# Nanobody design against a LuxR family two-component transcriptional regulator from Bacteroidota

Target sequence: MKRIIIADDHSFIRLGIIQILKDEYPTVEITEVGDGESLIKTVIQQDFDLVITDLEMPGRSGLDALVQIKLIKPSLPVLVLSIYTEELYAVRVLKAGASG

Starting nanobody, numbered sequentially rather than by an antibody scheme: QVQLQESGGGLVQPGGSLRLSCAASGRIFGIRSASWFRQAPGKEREFVATAFTSDGITFYADSVQGRFTVSRDNAKNTVYLQMNSLKPEDTAVYYCAIVNGYTPFLAYIYWGQGTQVTVSS

Backbone model:
Amino acid sequence: MKRIIIADDHSFIRLGIIQILKDEYPTVEITEVGDGESLIKTVIQQDFDLVITDLEMPGRSGLDALVQIKLIKPSLPVLVLSIYTEELYAVRVLKAGASG
Amino acid sequence: QVQLQESGGGLVQPGGSLRLSCAASGRIFGIRSASWFRQAPGKEREFVATAFTSDGITFYADSVQGRFTVSRDNAKNTVYLQMNSLKPEDTAVYYCAIVNGYTPFLAYIYWGQGTQVTVSS
Repeated sequence: MKRIIIADDHSFIRLGIIQILKDEYPTVEITEVGDGESLIKTVIQQDFDLVITDLEMPGRSGLDALVQIKLIKPSLPVLVLSIYTEELYAVRVLKAGASG
Repeated sequence: QVQLQESGGGLVQPGGSLRLSCAASGRIFGIRSASWFRQAPGKEREFVATAFTSDGITFYADSVQGRFTVSRDNAKNTVYLQMNSLKPEDTAVYYCAIVNGYTPFLAYIYWGQGTQVTVSS
């Protein structure tokens, strides 16, 4: 079972990514947060296999949140969203981790 | 060239308190965040607490929430960890780390050498 956290303040894009992930991994556990502070708090409290984040969230914490997450959990993969490629990339990252 | 000096560690009985300090010196362009980590013998280093500089927002590991408080003295480039209600499982070497840089893209992480905290009766 994969555990993924998605940080994005664009609910339309987030829903699309979640649907693609659930289609590929029907048992995936997805946690959603809307800002960098919530992302950091949740990553501290729980273990994840992948972080998917948009750096253009409101406020200043997106890039600082990314740096902080890598400090706290250096081995946790982080995927930065763009509209075109990150949905496909997230699926490939999960498949590479699952199949070895 | 940033140096971090931790102090304040020692031996304390369960239920006791300690205050750790981490003084930063050298080429400090701007401390973006300051964090505490700890490592017990035979275990991986684990996150304890973080304070961001600009907005003062803090984060804590669940195991220390409500017992530990991270704070800063920006004028002295010093970070503190107040540890209350100490338990034997808090025994570890405590390390401070700072993110120093003008922007997040040009920031570097610096580590201190650690200070021993031992909680035993």

All structures, and all judgments of whether binding rose, fell or held, were computed rather than measured.

## Variant 1

The binder received glutamate in place of Arg32, threonine in place of Ser33 and aspartate in place of Ser54. Arg32 had formed a salt bridge with the target's Asp64, Ser33 had hydrogen-bonded to its Gln68, and Ser54 had grazed its Arg60.

The variant was predicted to bind far more loosely than the starting design and could not be placed reliably on the target. Glu32 may have turned attraction to Asp64 into repulsion, though no mutation was isolated.

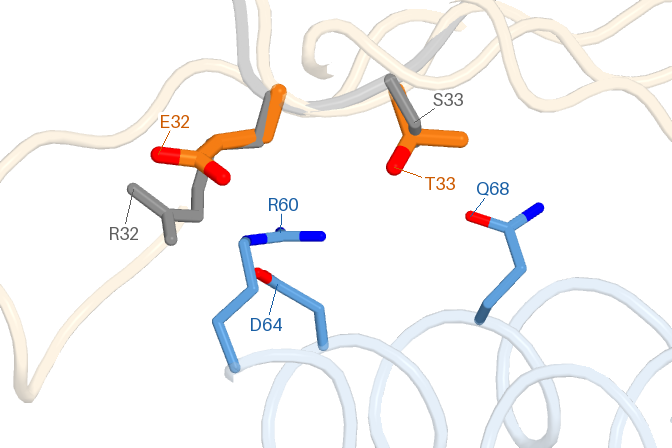
Glu32 and Thr33 laid onto the earlier pose near the target's Arg60, Asp64 and Gln68, with old side chains gray, new ones orange and target residues blue. These views use one predicted model apiece and draw its polar contacts as dashes; only those that persist from model to model count as bonds in the text.

## Variant 2

Asparagine went in place of Phe52, tryptophan in place of Asp55 and methionine in place of Phe59. Phe52 had rested on the target's Ile40 and Gln68, Asp55 had paired with its Arg60, and Phe59 had covered its Glu37, Ile40, Lys41 and Ile44.

The mutations were computed to be severely detrimental, and no dependable pose emerged. Removing both aromatic rings and a salt bridge probably left CDR2 with little grip.

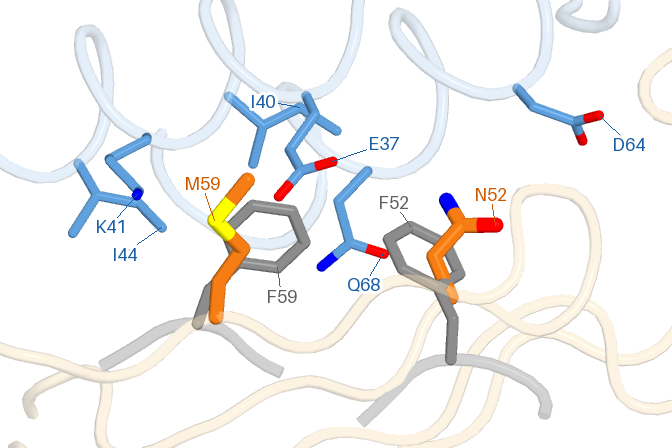
Met59 and Asn52 with the target's Glu37, Ile40, Lys41, Ile44, Asp64 and Gln68.

## Variant 3

This variant had lysine in place of Arg32, the partner of the target's Asp64, and aspartate in place of Ser54, which had brushed the target's Arg60.

Predicted binding increased, and this became the working design. In a shifted pose, Asp54 formed a salt bridge with Arg60, despite lying near the like-charged Asp64, which Lys32 only grazed. The binder's Tyr102 settled against the target's Leu63 and Asp64, hydrogen-bonding to the latter. Either the new charge pair or the tyrosine contacts could have supplied the gain.

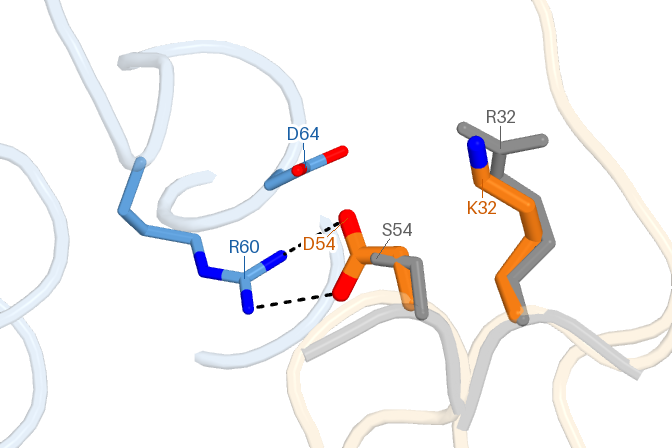
Asp54 and Lys32 by the target's Arg60 and Asp64, with the old binder laid onto the new pose.

## Variant 4

Threonine was put in place of Ile57, which had leaned on the target's Glu37, and valine in place of Pro104, which had touched its Leu63.

Modelled binding stayed about level, and neither mutation was kept. The pose moved, but Thr57 still met Glu37, while Val104 reached the target's Leu55 as well as Leu63. Similar-sized side chains apparently did similar jobs.

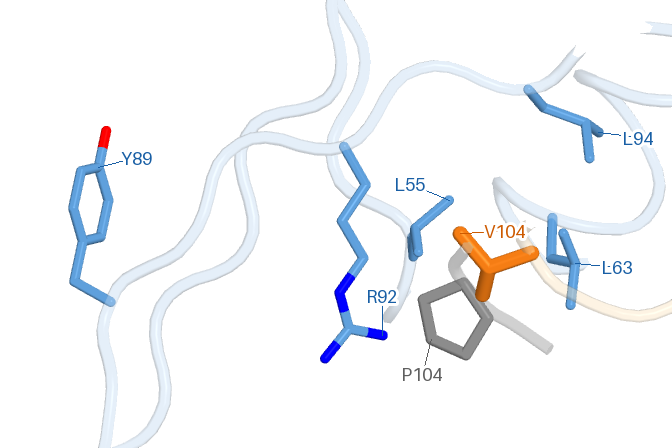
Val104 with the target's Leu55, Leu63, Tyr89, Arg92 and Leu94.

## Variant 5

The mutations were isoleucine in place of Asp55, arginine in place of Tyr108 and isoleucine in place of Tyr110. Asp55 had paired with the target's Arg60, Tyr108 had skimmed its Leu94, and Tyr110 had lain against its Ala96.

The variant was expected to bind much more weakly than the working design, and its placement was uncertain. Isoleucine could not pair with Arg60, a plausible cause, although losing the tyrosines may also have mattered.

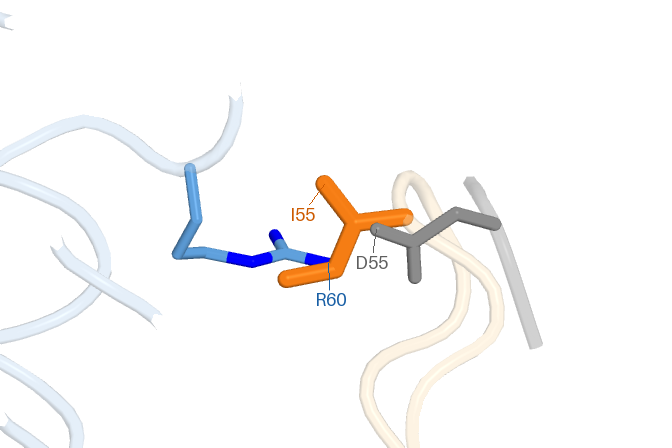
Ile55 laid onto the earlier pose beside the target's Arg60.

## Variant 6

CDR2 took tyrosine in place of Thr50, leucine in place of Phe52 and phenylalanine in place of Asp55. On the target, Thr50 had hydrogen-bonded to Gln68, Phe52 had contacted Ile40, Arg60 and Gln68, and Asp55 had bridged to Arg60.

The prediction was strongly unfavorable, with no trustworthy complex. Extra nonpolar bulk evidently did not make up for the polar pairings, and Tyr50 may have crowded Gln68.

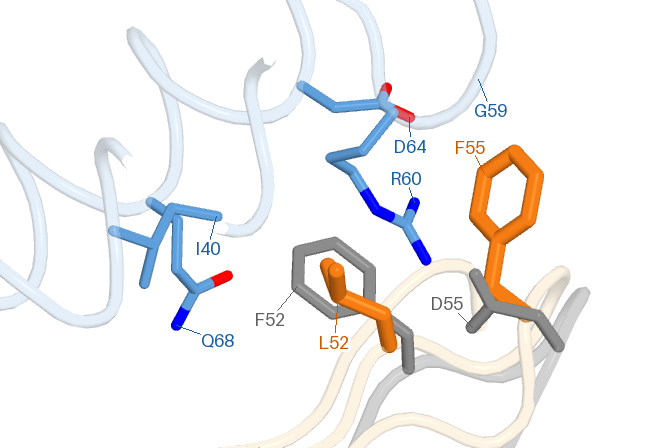
Leu52 and Phe55 laid onto the earlier pose with the target's Ile40, Gly59, Arg60, Asp64 and Gln68.

## Variant 7

Arginine went in place of Ser33, phenylalanine in place of Val99 and valine in place of Ala107. The serine had hydrogen-bonded to the target's Gln68, and the other two had sat against its Val67.

Computed binding showed a large decrease, and no convincing pose was found. Every mutation enlarged a side chain facing the same target helix, so crowding was a likely cause.

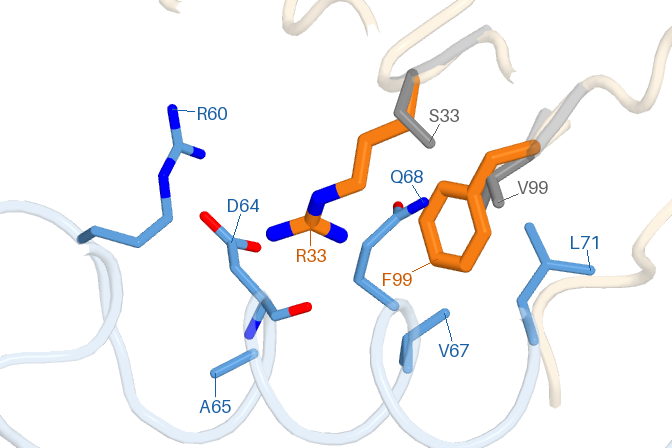
Arg33 and Phe99 laid onto the earlier pose with the target's Arg60, Asp64, Ala65, Val67, Gln68 and Leu71.

## Variant 8

The binder received arginine in place of Ser35, arginine in place of Leu106 and phenylalanine in place of Tyr108. Ser35 had hydrogen-bonded to the target's Gln68, while Leu106 had pressed against its Leu94 and Tyr108 had just reached that residue.

Predicted binding fell steeply, leaving no reliable pose. Arg35 probably did not fit the serine's space, and Arg106 may have brought a charge against a nonpolar surface.

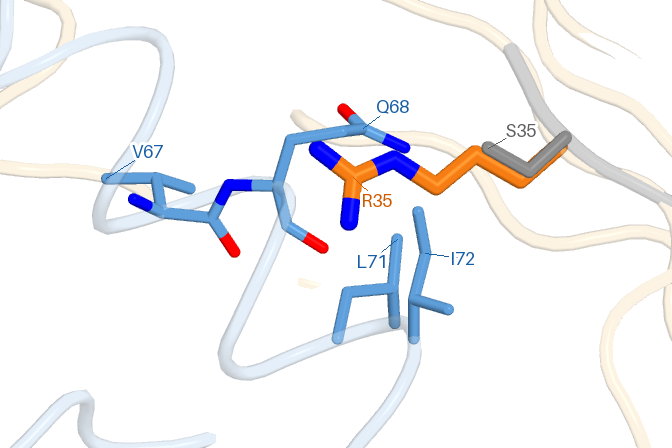
Arg35 laid onto the earlier pose with the target's Val67, Gln68, Leu71 and Ile72.

## Variant 9

This variant carried leucine in place of Phe59 and arginine in place of Tyr110. Phe59 had spanned the target's helix from Glu37 to Ile44, and Tyr110 had touched its Ala96.

It was predicted to hold the target far less tightly, with no credible pose. Leucine stayed hydrophobic but may have lacked the ring's breadth; Arg110 could also have contributed.

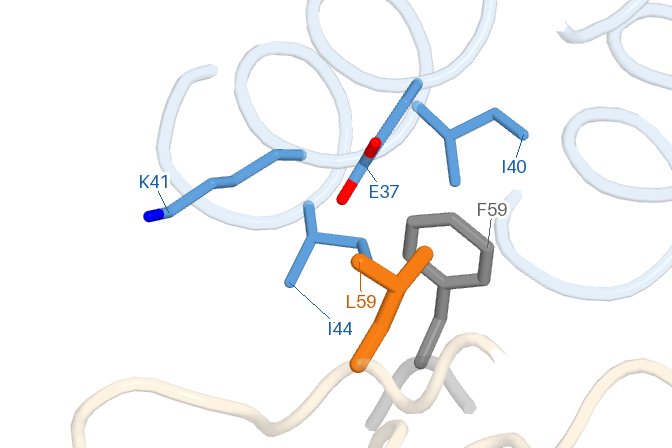
Leu59 with the target's Glu37, Ile40, Lys41 and Ile44.

## Variant 10

Threonine was put in place of both Ile28, which had no lasting target contact, and Ile109, which had rested on the target's Leu71.

The pair was computed to be roughly inconsequential and was not kept. Thr28 stayed clear of the target, and Thr109 only grazed Leu71. As the pose shifted, the binder's Lys32 gained a salt bridge to the target's Asp64, while its Tyr102 left the target's Leu63 and Asp64. These changes may have cancelled.

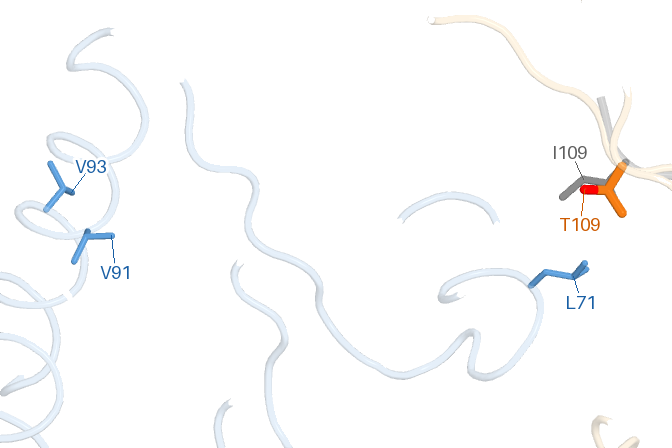
Thr109 with the target's Leu71, Val91 and Val93.

## Variant 11

The mutations were threonine in place of Ile57, asparagine in place of Tyr108 and threonine in place of Ile109. The old residues had touched the target's Glu37, Leu94 (lightly) and Leu71, respectively.

Modelled binding increased, and all three entered the working design. In a shifted pose, Thr57 brushed the target's Glu37 and Arg60, Thr109 brushed its Leu71, and Asn108 made no lasting contact. The binder's Tyr102 also lost its hold on the target's Asp64 and Val67, so the contacts did not explain the gain. Both threonines had appeared in neutral variants, which hinted at Asn108 or the combination.

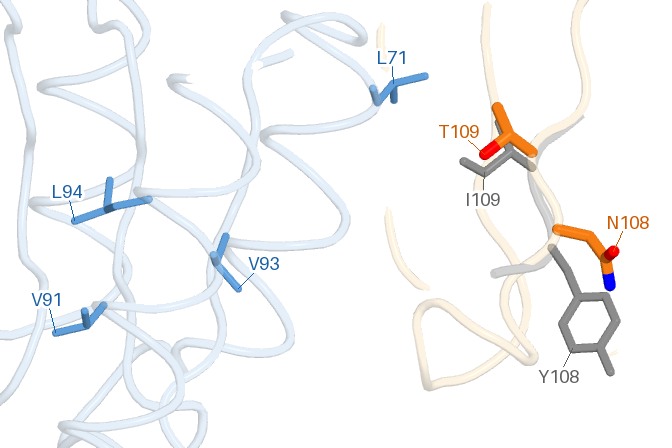
Thr109 and Asn108 with the target's Leu71, Val91, Val93 and Leu94.

## Variant 12

Tryptophan went in place of Thr50, a hydrogen-bond partner of the target's Gln68, and glycine in place of Phe52, which had lain against the target's Ile40, Arg60 and Gln68.

Expected binding dropped sharply, and the binder had no well-defined placement. Tryptophan probably crowded Gln68, while glycine offered nothing to fill the space left by the ring.

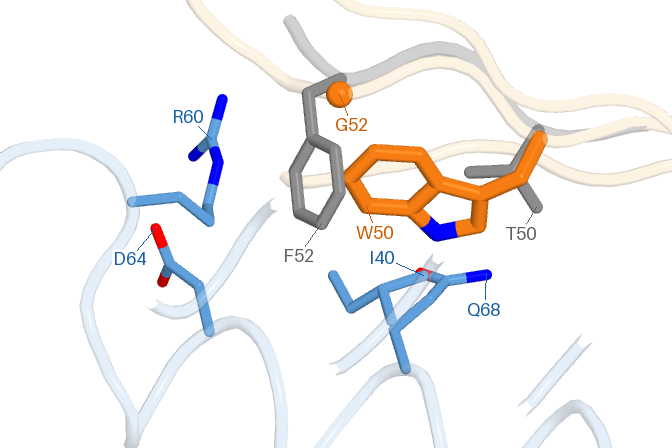
Trp50 and Gly52 laid onto the earlier pose with the target's Ile40, Arg60, Asp64 and Gln68.

## Variant 13

The binder took aspartate in place of Phe52, leucine in place of Phe59 and isoleucine in place of Val99. The phenylalanines had shared the target's Ile40 and covered residues around it, while Val99 had touched its Val67.

The variant was predicted to bind far more loosely and gave no reliable pose. Aspartate likely suited the nonpolar Ile40 poorly, and Leu59 again accompanied a large loss.

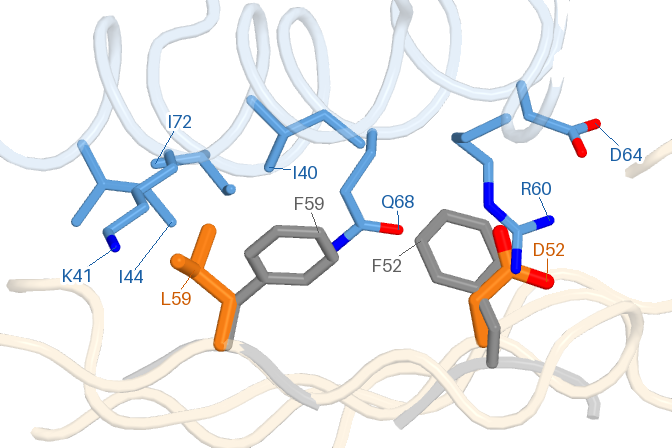
Leu59 and Asp52 laid onto the earlier pose with the target's Ile40, Lys41, Ile44, Arg60, Asp64, Gln68 and Ile72.

## Variant 14

This variant had arginine in place of Asp55, arginine in place of Tyr102 and aspartate in place of Pro104. On the target, Asp55 had paired with Arg60, Tyr102 had grazed Leu63, and Pro104 had contacted Leu63, Leu66 and Val67.

The set was computed to be detrimental. Arg55 formed a salt bridge with the target's Glu37, which also gained a hydrogen bond from the binder's Thr57. However, Arg55 touched the target's Gly59 and sat near its Arg60, while Asp104 stayed on Leu63 close to the target's Asp64. Arg102 made no lasting contact. Like-charge repulsion probably outweighed the new bonds.

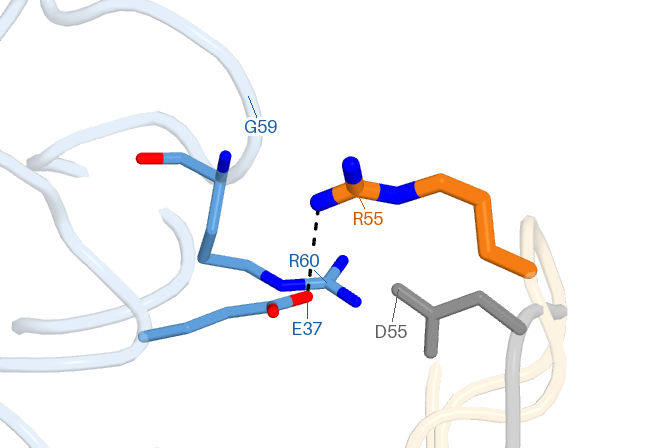
Arg55 with the target's Glu37, Gly59 and Arg60.

## Variant 15

The mutations were tryptophan in place of Thr53, aspartate in place of Gly101 and valine in place of Pro104. Only the proline had made steady contact, with the target's Leu63, Leu66 and Val67.

Predicted binding increased, making this the working design. None of the new side chains touched the target consistently. The binder's Tyr102 regained its packing and hydrogen bond with the target's Asp64, although its Lys32 came near the target's like-charged Arg60. The benefit may have been indirect, through the shape of the loops.

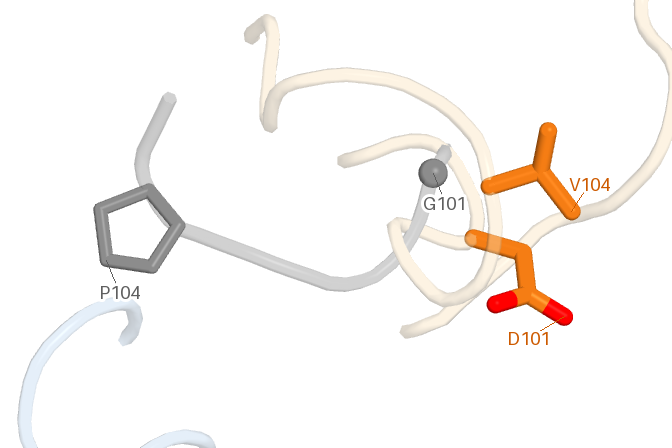
Val104 and Asp101, with the old binder laid onto the new pose and no target residue close enough to draw.

## Variant 16

Glycine went in place of Asp55, the partner of the target's Arg60, and aspartate in place of Tyr102, which had lain across the target's Leu63, Asp64 and Val67 and hydrogen-bonded to Asp64.

Modelled binding went down. Neither new residue kept a steady contact, and the binder's Phe52 left Asp64. The binder's Thr57 gained a hydrogen bond to the target's Glu37 and its Val99 met Val67, but these apparently could not replace the salt bridge and the tyrosine.

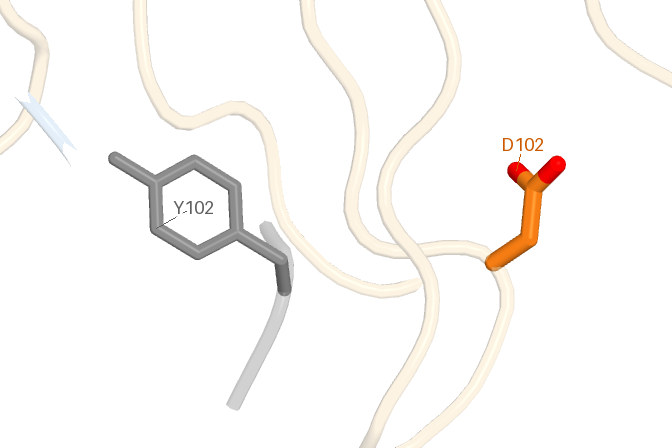
Asp102, with the old binder laid onto the new pose and no target residue near enough to show.

## Variant 17

The binder received threonine in place of Ser33, which had hydrogen-bonded to the target's Gln68, and histidine in place of both Phe105 and Leu106, which had no steady target contact.

The variant was predicted to bind much like the working design and was not adopted. Thr33 kept the hydrogen bond, presumably through its hydroxyl, and added packing on Gln68. Neither histidine engaged the target.

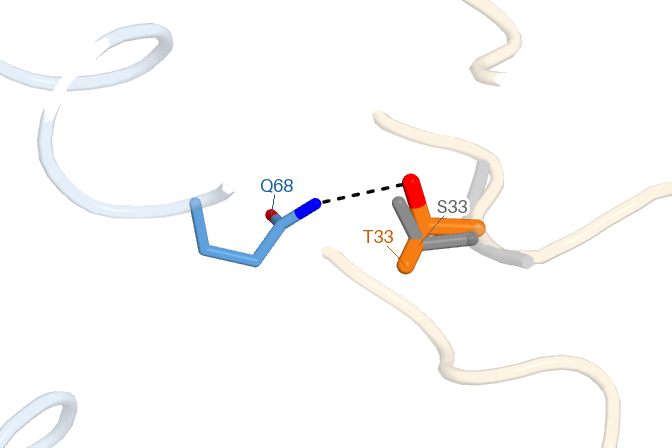
Thr33 with the target's Gln68.

## Variant 18

This variant had threonine in place of Ser33, again at the target's Gln68, and histidine in place of the non-contacting Phe105.

The computed effect was negligible, and the working design stood. Thr33 again bonded to and leaned on Gln68, while His105 stayed clear. Comparison with variant 17 suggested that leucine or histidine at binder position 106 made little difference.

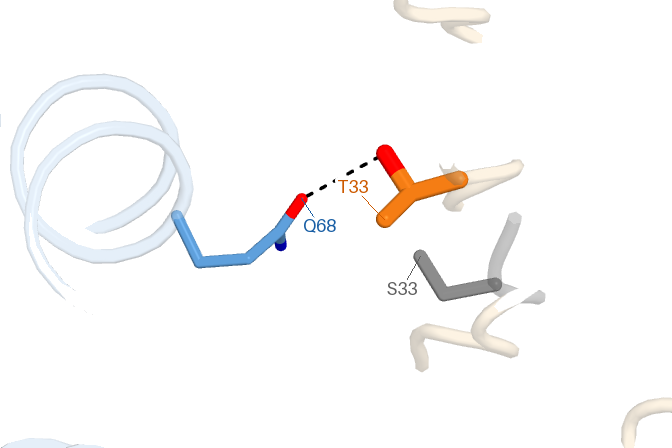
Thr33 beside the target's Gln68.

## Variant 19

Tryptophan was put in place of Phe52 and isoleucine in place of Phe59. Phe52 had contacted the target's Ile40, Arg60, Asp64 and Gln68, and Phe59 its Glu37, Ile40, Lys41 and Ile44.

Predicted binding decreased, and the mutations were dropped. Trp52 kept the old contacts except Asp64, but Ile59 reached only Ile40. The binder's Thr57 gained a hydrogen bond to Arg60, while its Ser33 and Ser35 lost theirs to Gln68. Reduced coverage by Ile59 and displacement by the larger ring may both have contributed.

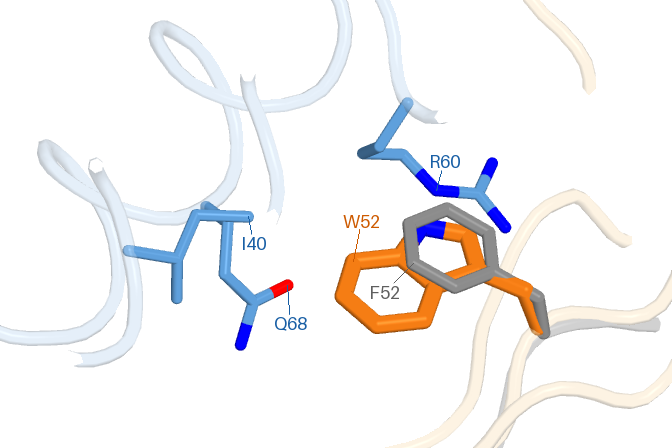
Trp52 with the target's Ile40, Arg60 and Gln68, with the old binder laid onto the new pose.

## The best design and what the target wants

Variant 15, which also carried the mutations of variants 3 and 11, was best overall. It had a confidently modelled interface and was predicted to bind far better than the starting design.

Final sequence: QVQLQESGGGLVQPGGSLRLSCAASGRIFGIKSASWFRQAPGKEREFVATAFWDDGTTFYADSVQGRFTVSRDNAKNTVYLQMNSLKPEDTAVYYCAIVNDYTVFLANTYWGQGTQVTVSS

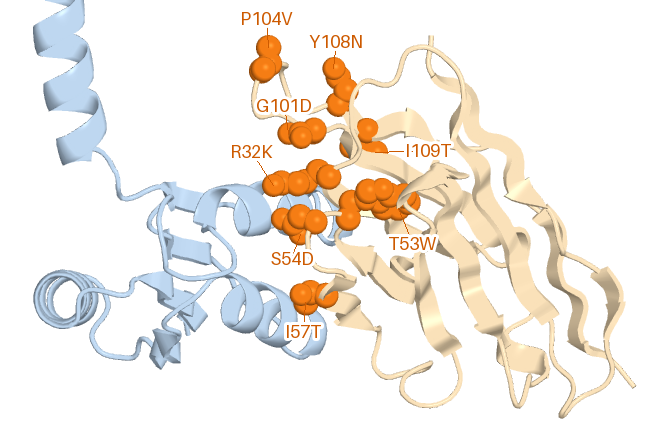
The final complex, with the target pale blue, the binder pale orange and side chains that differ from the start as orange spheres.

The predictions favored small hydroxyl side chains around the target's Gln68, supplied by the binder's Ser33, Ser35 and Thr50, with threonine tolerated at 33. They also favored phenylalanine at binder positions 52 and 59, over the target's Ile40 and its surroundings. The framework's Phe37, Phe47 and Trp111, never varied, covered the target's Ile44, Leu71 and Ile72.

Complementary charges completed the modelled interface, with the binder's Asp54 and Asp55 facing the target's Arg60, and its Lys32 facing the target's Asp64. In CDR3, Tyr102 offered a ring and a hydrogen bond to the target's Leu63 to Val67 stretch, and the small Ala107 fitted against Val67. Binder positions 57, 104 and 109 accepted modest substitutions.

The predictions argued against bulky residues at binder positions 33, 35 and 50, an acid at 32, and replacing Phe52, Asp55, Phe59 or Tyr102. Each of these changes was made alongside others, so its individual cost remained an inference.